# Designing an antibody Fv against a response regulator receiver protein

The target is a response regulator receiver protein from Cytophagales: MDSNESLSIFIVDDDLFCQNLYEQFIRNLGYTNITLFSDGQECLNRLTDQPDVILLDYRMEPLDGLDVLRKIKRFNPDIYLVVISGQDDLQVAVDALKYGAFDYIIKGQNDFEKIESVLKKIQNVMALLQQRPRGRWQKLLTMLGAI

The starting Fv, numbered sequentially along each chain, is: VH: DVQLQESGPSLVKPSQTLSLTCSVTGDSIKNNYVSWIRKFPGNRLEYMGYVINEKVYNYNPSLKSRISITRDTSKNQYYLDLNSVTTEDTATYYCANIYFNYWGQGTLVTVSA VL: DIVLTQSPATLSVTPGNSVSLSCRASQSIRNNLHWYQQKSHESPRLLIKAASTLESGIPSRFSGSGSGTDFTLSINSVETEDFGMYFCQQTFTGNLTFGGGTKLEIK

Every structure and binding outcome here comes from computation rather than experiment.

## 1. Heavy K30S and I98W

Heavy K30 grazes target E113, while heavy I98 rests against target F17, L21 and F112. What do K30S and I98W do to binding?

They greatly weaken predicted binding, and the starting Fv remains the parent. No reliable pose emerges. Tryptophan may be too bulky for this hydrophobic site, though K30S could contribute.

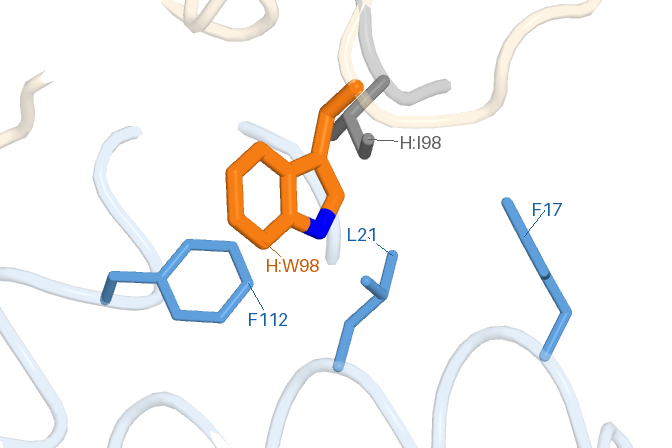
Heavy I98W is shown with the old side chain gray, the new one orange, and target F17, L21 and F112 blue. Only one of the repeated predictions is pictured each time, with dashes for its possible hydrogen bonds; the description keeps to bonds found in a majority of the models.

## 2. Heavy Y33R and V56I

Heavy Y33 lies against target F112, and heavy V56 against target Q24 and N28. Is it true or false that Y33R with V56I strengthens binding?

False; modelled binding gets much weaker, and the Fv's placement is uncertain. A charged arginine probably suits target F112 poorly, but this design cannot separate the two replacements.

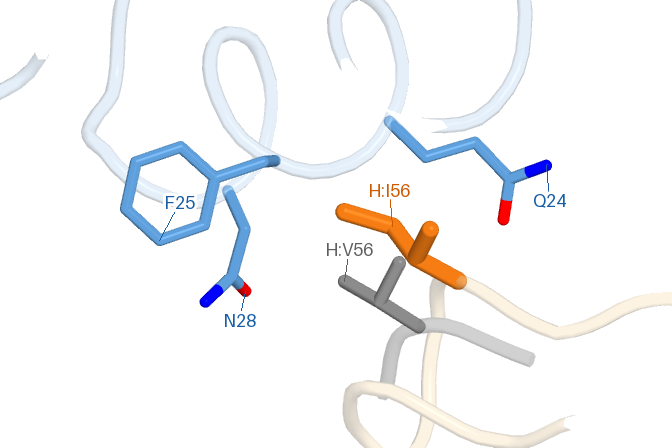
Heavy V56I is overlaid on the parent's pose beside target Q24, F25 and N28.

## 3. Heavy I52V

Heavy I52 contacts target L21 and F25. How would you describe the impact of I52V on binding?

Negative, according to the prediction, which yields no dependable pose. Valine is one carbon smaller and may leave this hydrophobic patch poorly covered.

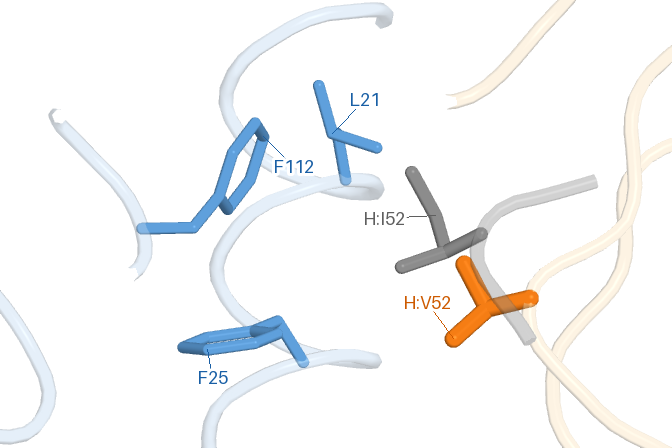
Heavy I52V is overlaid on the parent's pose near target L21, F25 and F112.

## 4. Heavy Y50E and light T53I

Heavy Y50 leans on target F17 and L21, and light T53 hydrogen-bonds to target R59. In which direction do Y50E and T53I shift affinity?

Downward; predicted affinity drops steeply, with no clear binding arrangement. Glutamate brings charge to a nonpolar surface, and isoleucine lacks threonine's hydrogen-bonding hydroxyl. Either could be responsible.

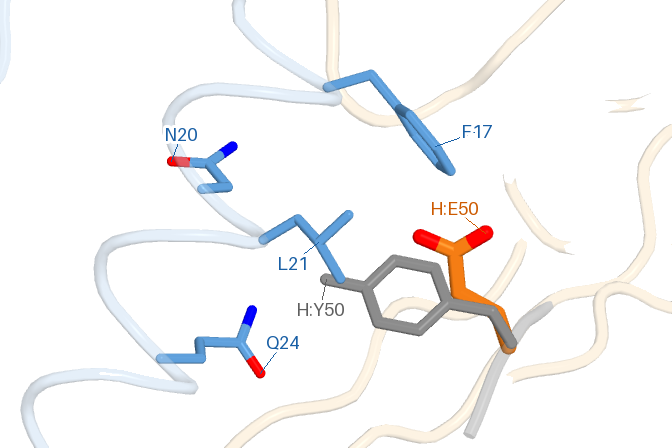
Heavy Y50E is superimposed on the parent's pose with target F17, N20, L21 and Q24.

## 5. Heavy N31T and Y33M

Heavy N31 brushes target E113, and heavy Y33 meets target F112. Where does the design with N31T and Y33M stand relative to the parent?

Behind it in predicted binding, and without a trustworthy pose. Methionine is hydrophobic but may be a poor substitute for a flat ring. N31T could also matter.

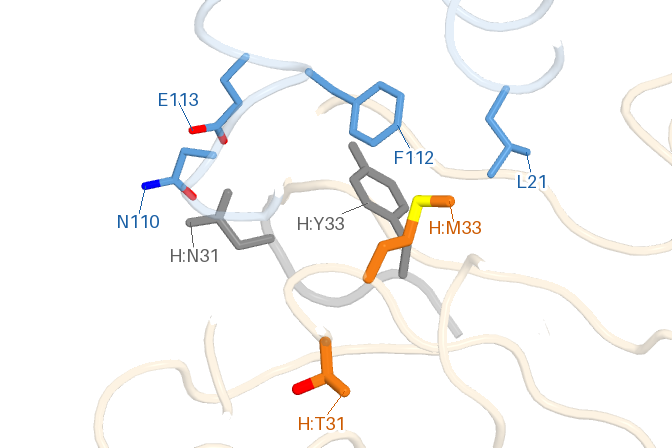
Heavy Y33M and N31T appear with target L21, N110, F112 and E113.

## 6. Heavy Y33F and I52F

Heavy Y33 touches target F112, while heavy I52 touches target L21 and F25. What do Y33F and I52F do to binding?

They strengthen predicted binding, and this design becomes the parent. Heavy F33 contacts target L21 as well as F112, heavy F52 keeps only target F25, and light T91 gains packing against target F17. The two nonpolar rings plausibly fit this hydrophobic surface better, though neither can be credited alone.

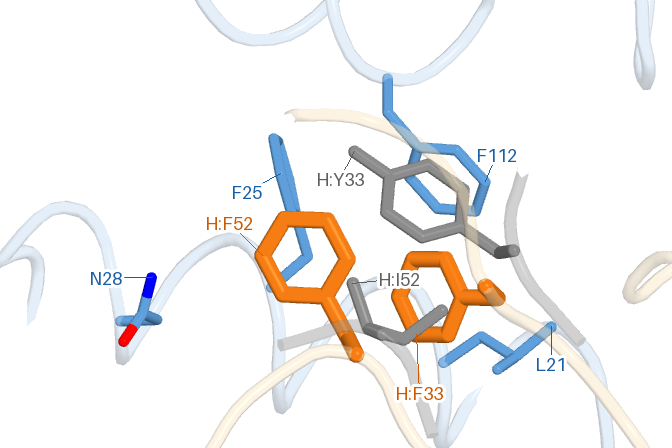
Heavy Y33F and I52F appear with target L21, F25, N28 and F112.

## 7. Heavy N31M and Y99L

Heavy N31 now rests on target E113. Heavy Y99 hydrogen-bonds to target Y22 and D111 and lies against K107, G108 and D111. Is it true or false that N31M with Y99L strengthens binding?

False; computed binding is far weaker, and the pose is unresolved. Leucine cannot make tyrosine's side-chain hydrogen bonds, a likely cost, although N31M may add to it.

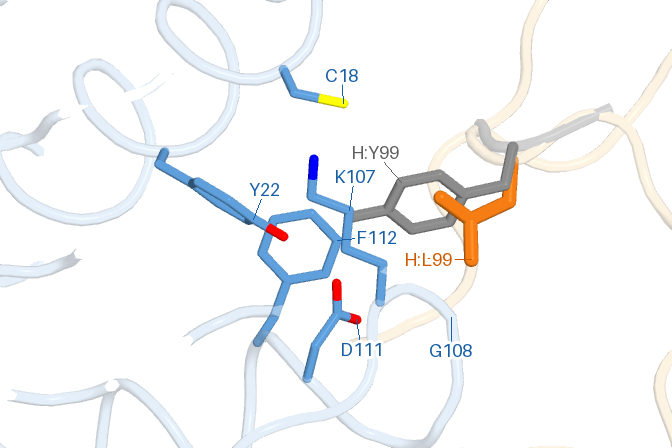
Heavy Y99L is overlaid on the parent's pose among target C18, Y22, K107, G108, D111 and F112.

## 8. Heavy Y99L and light G94W

Heavy Y99 bonds to target Y22 and D111, while light G94 skims target L16, F17 and N20. How would you describe the impact of Y99L with G94W?

Strongly negative for predicted binding, with no reliable placement. Both designs containing Y99L fare badly, which points toward the lost tyrosine without isolating it. The large tryptophan may also crowd its site.

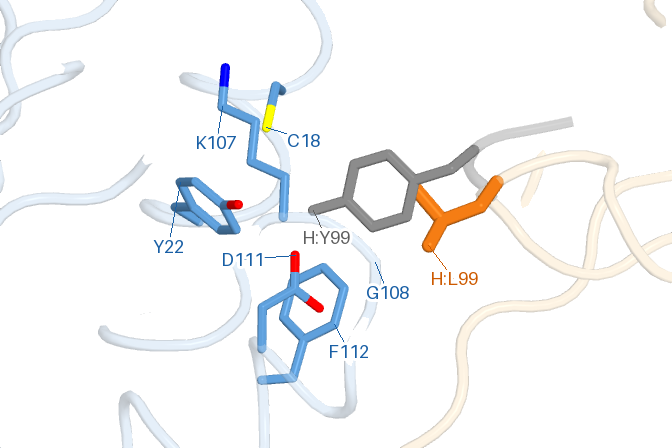
Heavy Y99L appears among target C18, Y22, K107, G108, D111 and F112.

## 9. Heavy F100Q

Heavy F100 sits against target F17. Can you predict which way F100Q shifts affinity?

Downward; modelled affinity falls sharply, and the new contacts cannot be trusted. A polar amide probably cannot replace the ring's packing, whether against the target or within the Fv.

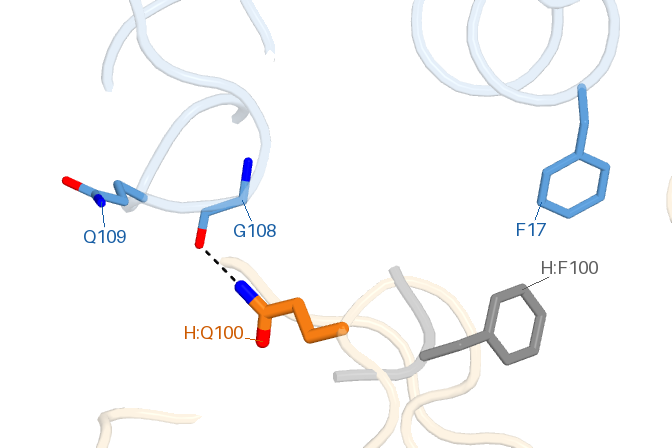
Heavy F100Q is shown with target F17, G108 and Q109.

## 10. Heavy F100S

The parent retains heavy F100 against target F17. Where does F100S stand in comparison?

Far behind in predicted binding, again with an uncertain pose. Polar side chains of different sizes both do poorly, suggesting a need for hydrophobic bulk.

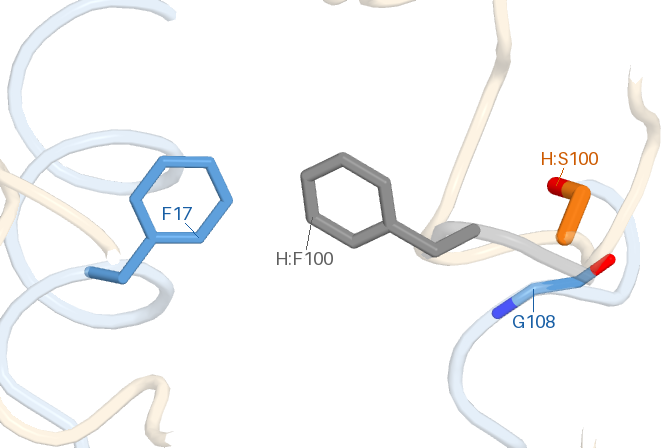
Heavy F100S is superimposed on the parent's pose near target F17 and G108.

## 11. Heavy I98L

Heavy I98 nestles among target F17, L21 and F112. What does I98L do to binding?

It greatly weakens predicted binding and leaves no convincing pose. Leucine matches isoleucine in size but branches farther from the backbone, so shape appears to matter here.

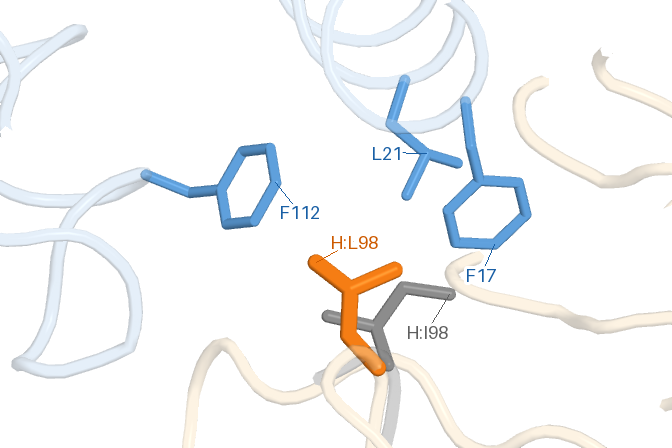
Heavy I98L is shown with target F17, L21 and F112.

## 12. Light L96Y

Light L96 contacts target F17. Is it true or false that L96Y strengthens binding?

False; predicted binding is essentially unchanged, and the parent stays. The Fv adopts a different pose, in which light Y96 hydrogen-bonds to target Q24. A similar outcome can thus conceal a different interface.

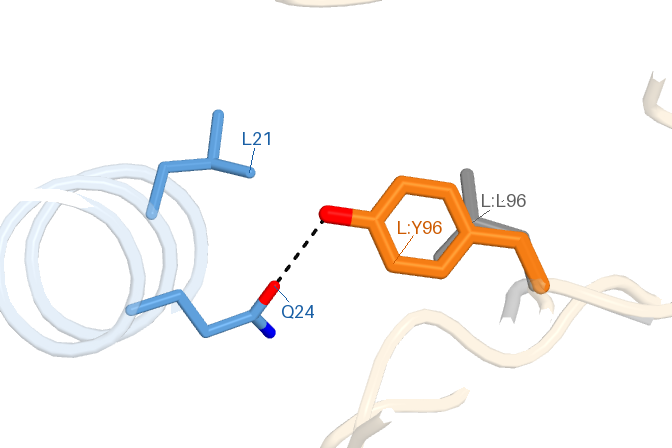
Light L96Y appears with target L21 and Q24, with the parent laid onto the new pose.

## 13. Light N31S and F92G

Light N31 makes only glancing contact with target D14, R59 and E61, as does light F92 with target D14 and L16. How would you describe the impact of N31S with F92G?

Positive for predicted binding, and both replacements carry forward. Light S31 grazes target E61, and light G92 grazes target D14 and L16. These faint contacts do not explain the gain.

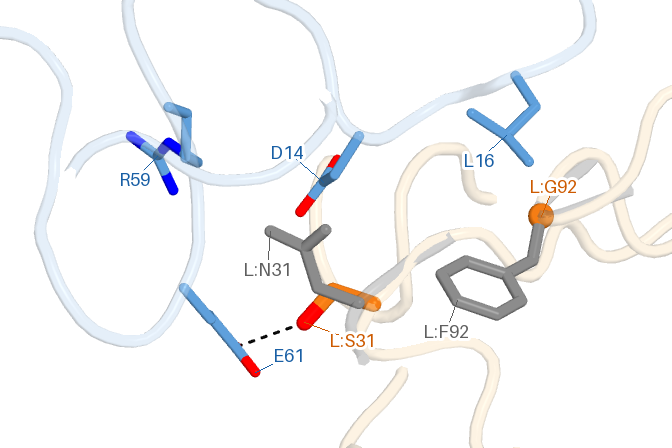
Light N31S and F92G appear with target D14, L16, R59 and E61.

## 14. Light L96R

Light L96 still rests on target F17. In which direction does L96R shift affinity?

Downward; computed affinity drops. The pose changes, and light R96 finds no consistent partner on the target. Its charge is probably unwelcome beside target F17.

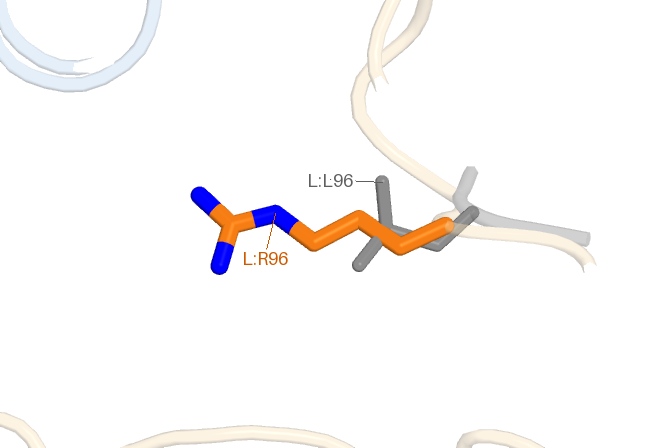
Light L96R is shown with the parent laid onto the new pose and no target residue near enough to draw.

## 15. Light G94V

Light G94 only brushes target L16, F17 and N20. Where does G94V stand relative to the parent?

Ahead in predicted binding, so it becomes the new parent. Light V94 packs against target N20, and heavy Y50 gains a hydrogen bond to that same residue. A modest side chain seems to fill space that glycine leaves empty.

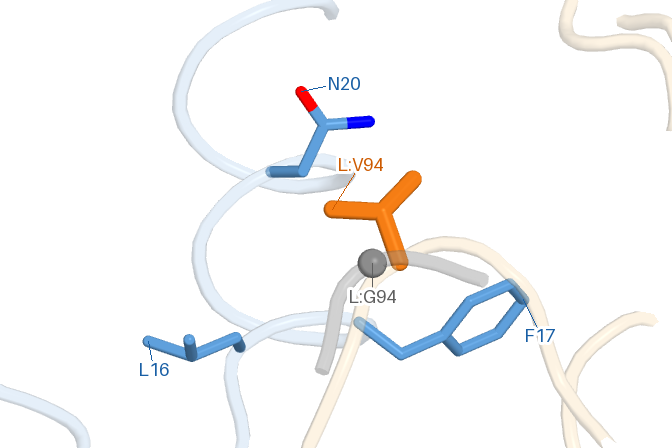
Light G94V is shown with target L16, F17 and N20.

## 16. Heavy I98V and light N32S

Heavy I98 contacts target F17, L21 and F112. Light N32 hydrogen-bonds to the backbone and side chain of target D14 and rests on D15. What do I98V and N32S do to binding?

Nothing notable; predicted binding holds steady, and neither is kept. Heavy V98 retains the same partners, perhaps because it branches at the beta carbon like isoleucine. Light S32 still touches target D15 but loses the bonds to D14, and light R30 loses its salt bridge to target D14. Those links may be dispensable, or the replacements may offset each other.

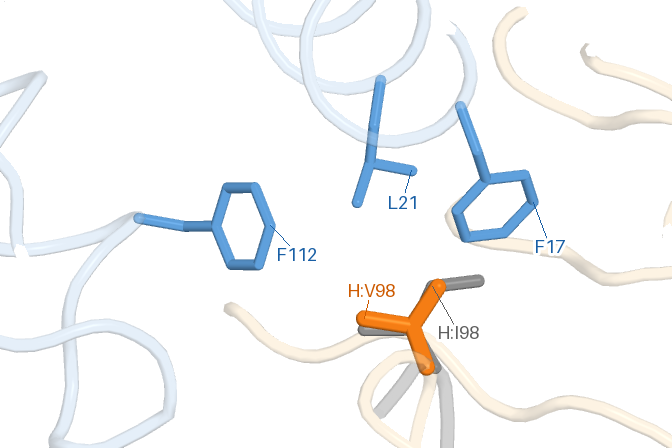
Heavy I98V is shown with target F17, L21 and F112.

## 17. Heavy V56I

Heavy V56 lies against target Q24 and N28. Is it true or false that V56I alone strengthens binding?

False; modelled binding is about the same, and the parent stays. Heavy I56 keeps both partners, while heavy F33 loses contact with target F25. This tolerance suggests that heavy Y33R drives the loss in design 2, although the parent there differs.

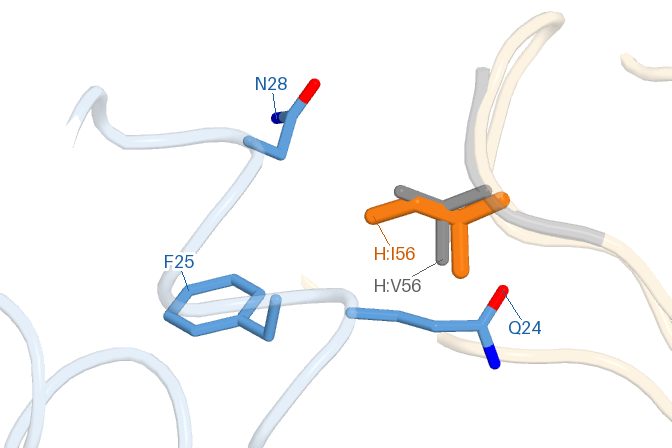
Heavy V56I is shown with target Q24, F25 and N28.

## What the target wants from a binder

Design 15 is the best overall, with far better predicted binding than the start. It carries heavy Y33F and I52F and light N31S, F92G and G94V.

Its sequence is: VH: DVQLQESGPSLVKPSQTLSLTCSVTGDSIKNNFVSWIRKFPGNRLEYMGYVFNEKVYNYNPSLKSRISITRDTSKNQYYLDLNSVTTEDTATYYCANIYFNYWGQGTLVTVSA VL: DIVLTQSPATLSVTPGNSVSLSCRASQSIRSNLHWYQQKSHESPRLLIKAASTLESGIPSRFSGSGSGTDFTLSINSVETEDFGMYFCQQTGTVNLTFGGGTKLEIK

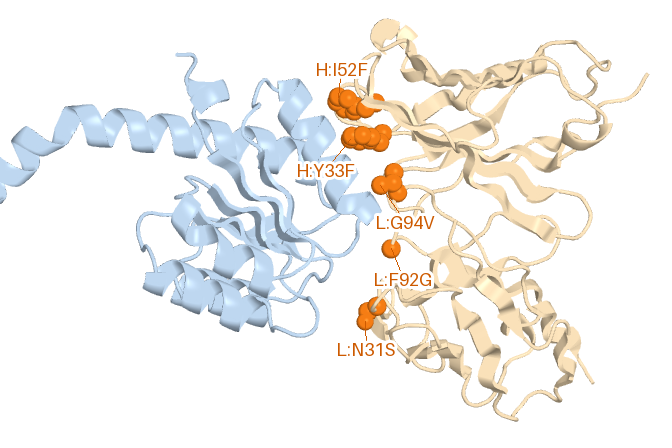
The whole final complex shows the target pale blue, the Fv pale orange, and side chains that differ from the start as orange spheres.

The predictions favor a closely fitted hydrophobic cover for target F17, L21, F25 and F112. That means aromatic rings at heavy 33, 50 and 52, a beta-branched isoleucine or valine at heavy 98, and leucine at light 96 to preserve the pose. They also favor phenylalanine at heavy 100, although it is not among the final model's main contacts.

Around this core, the favored design keeps heavy Y99 bonded to target Y22 and D111. Light R30, S31, N32 and T91 offer charged or polar groups to target D14, D15 and E61, with serine apparently tolerated at light 32. Valine suits light 94 beside target N20, and valine or isoleucine suits heavy 56.

The predictions argue against charge on the hydrophobic patch, polar residues at heavy 100, a smaller side chain at heavy 52 and leucine at heavy 98. Paired replacements also cast doubt on tryptophan at heavy 98 and on giving up the tyrosine at heavy 99.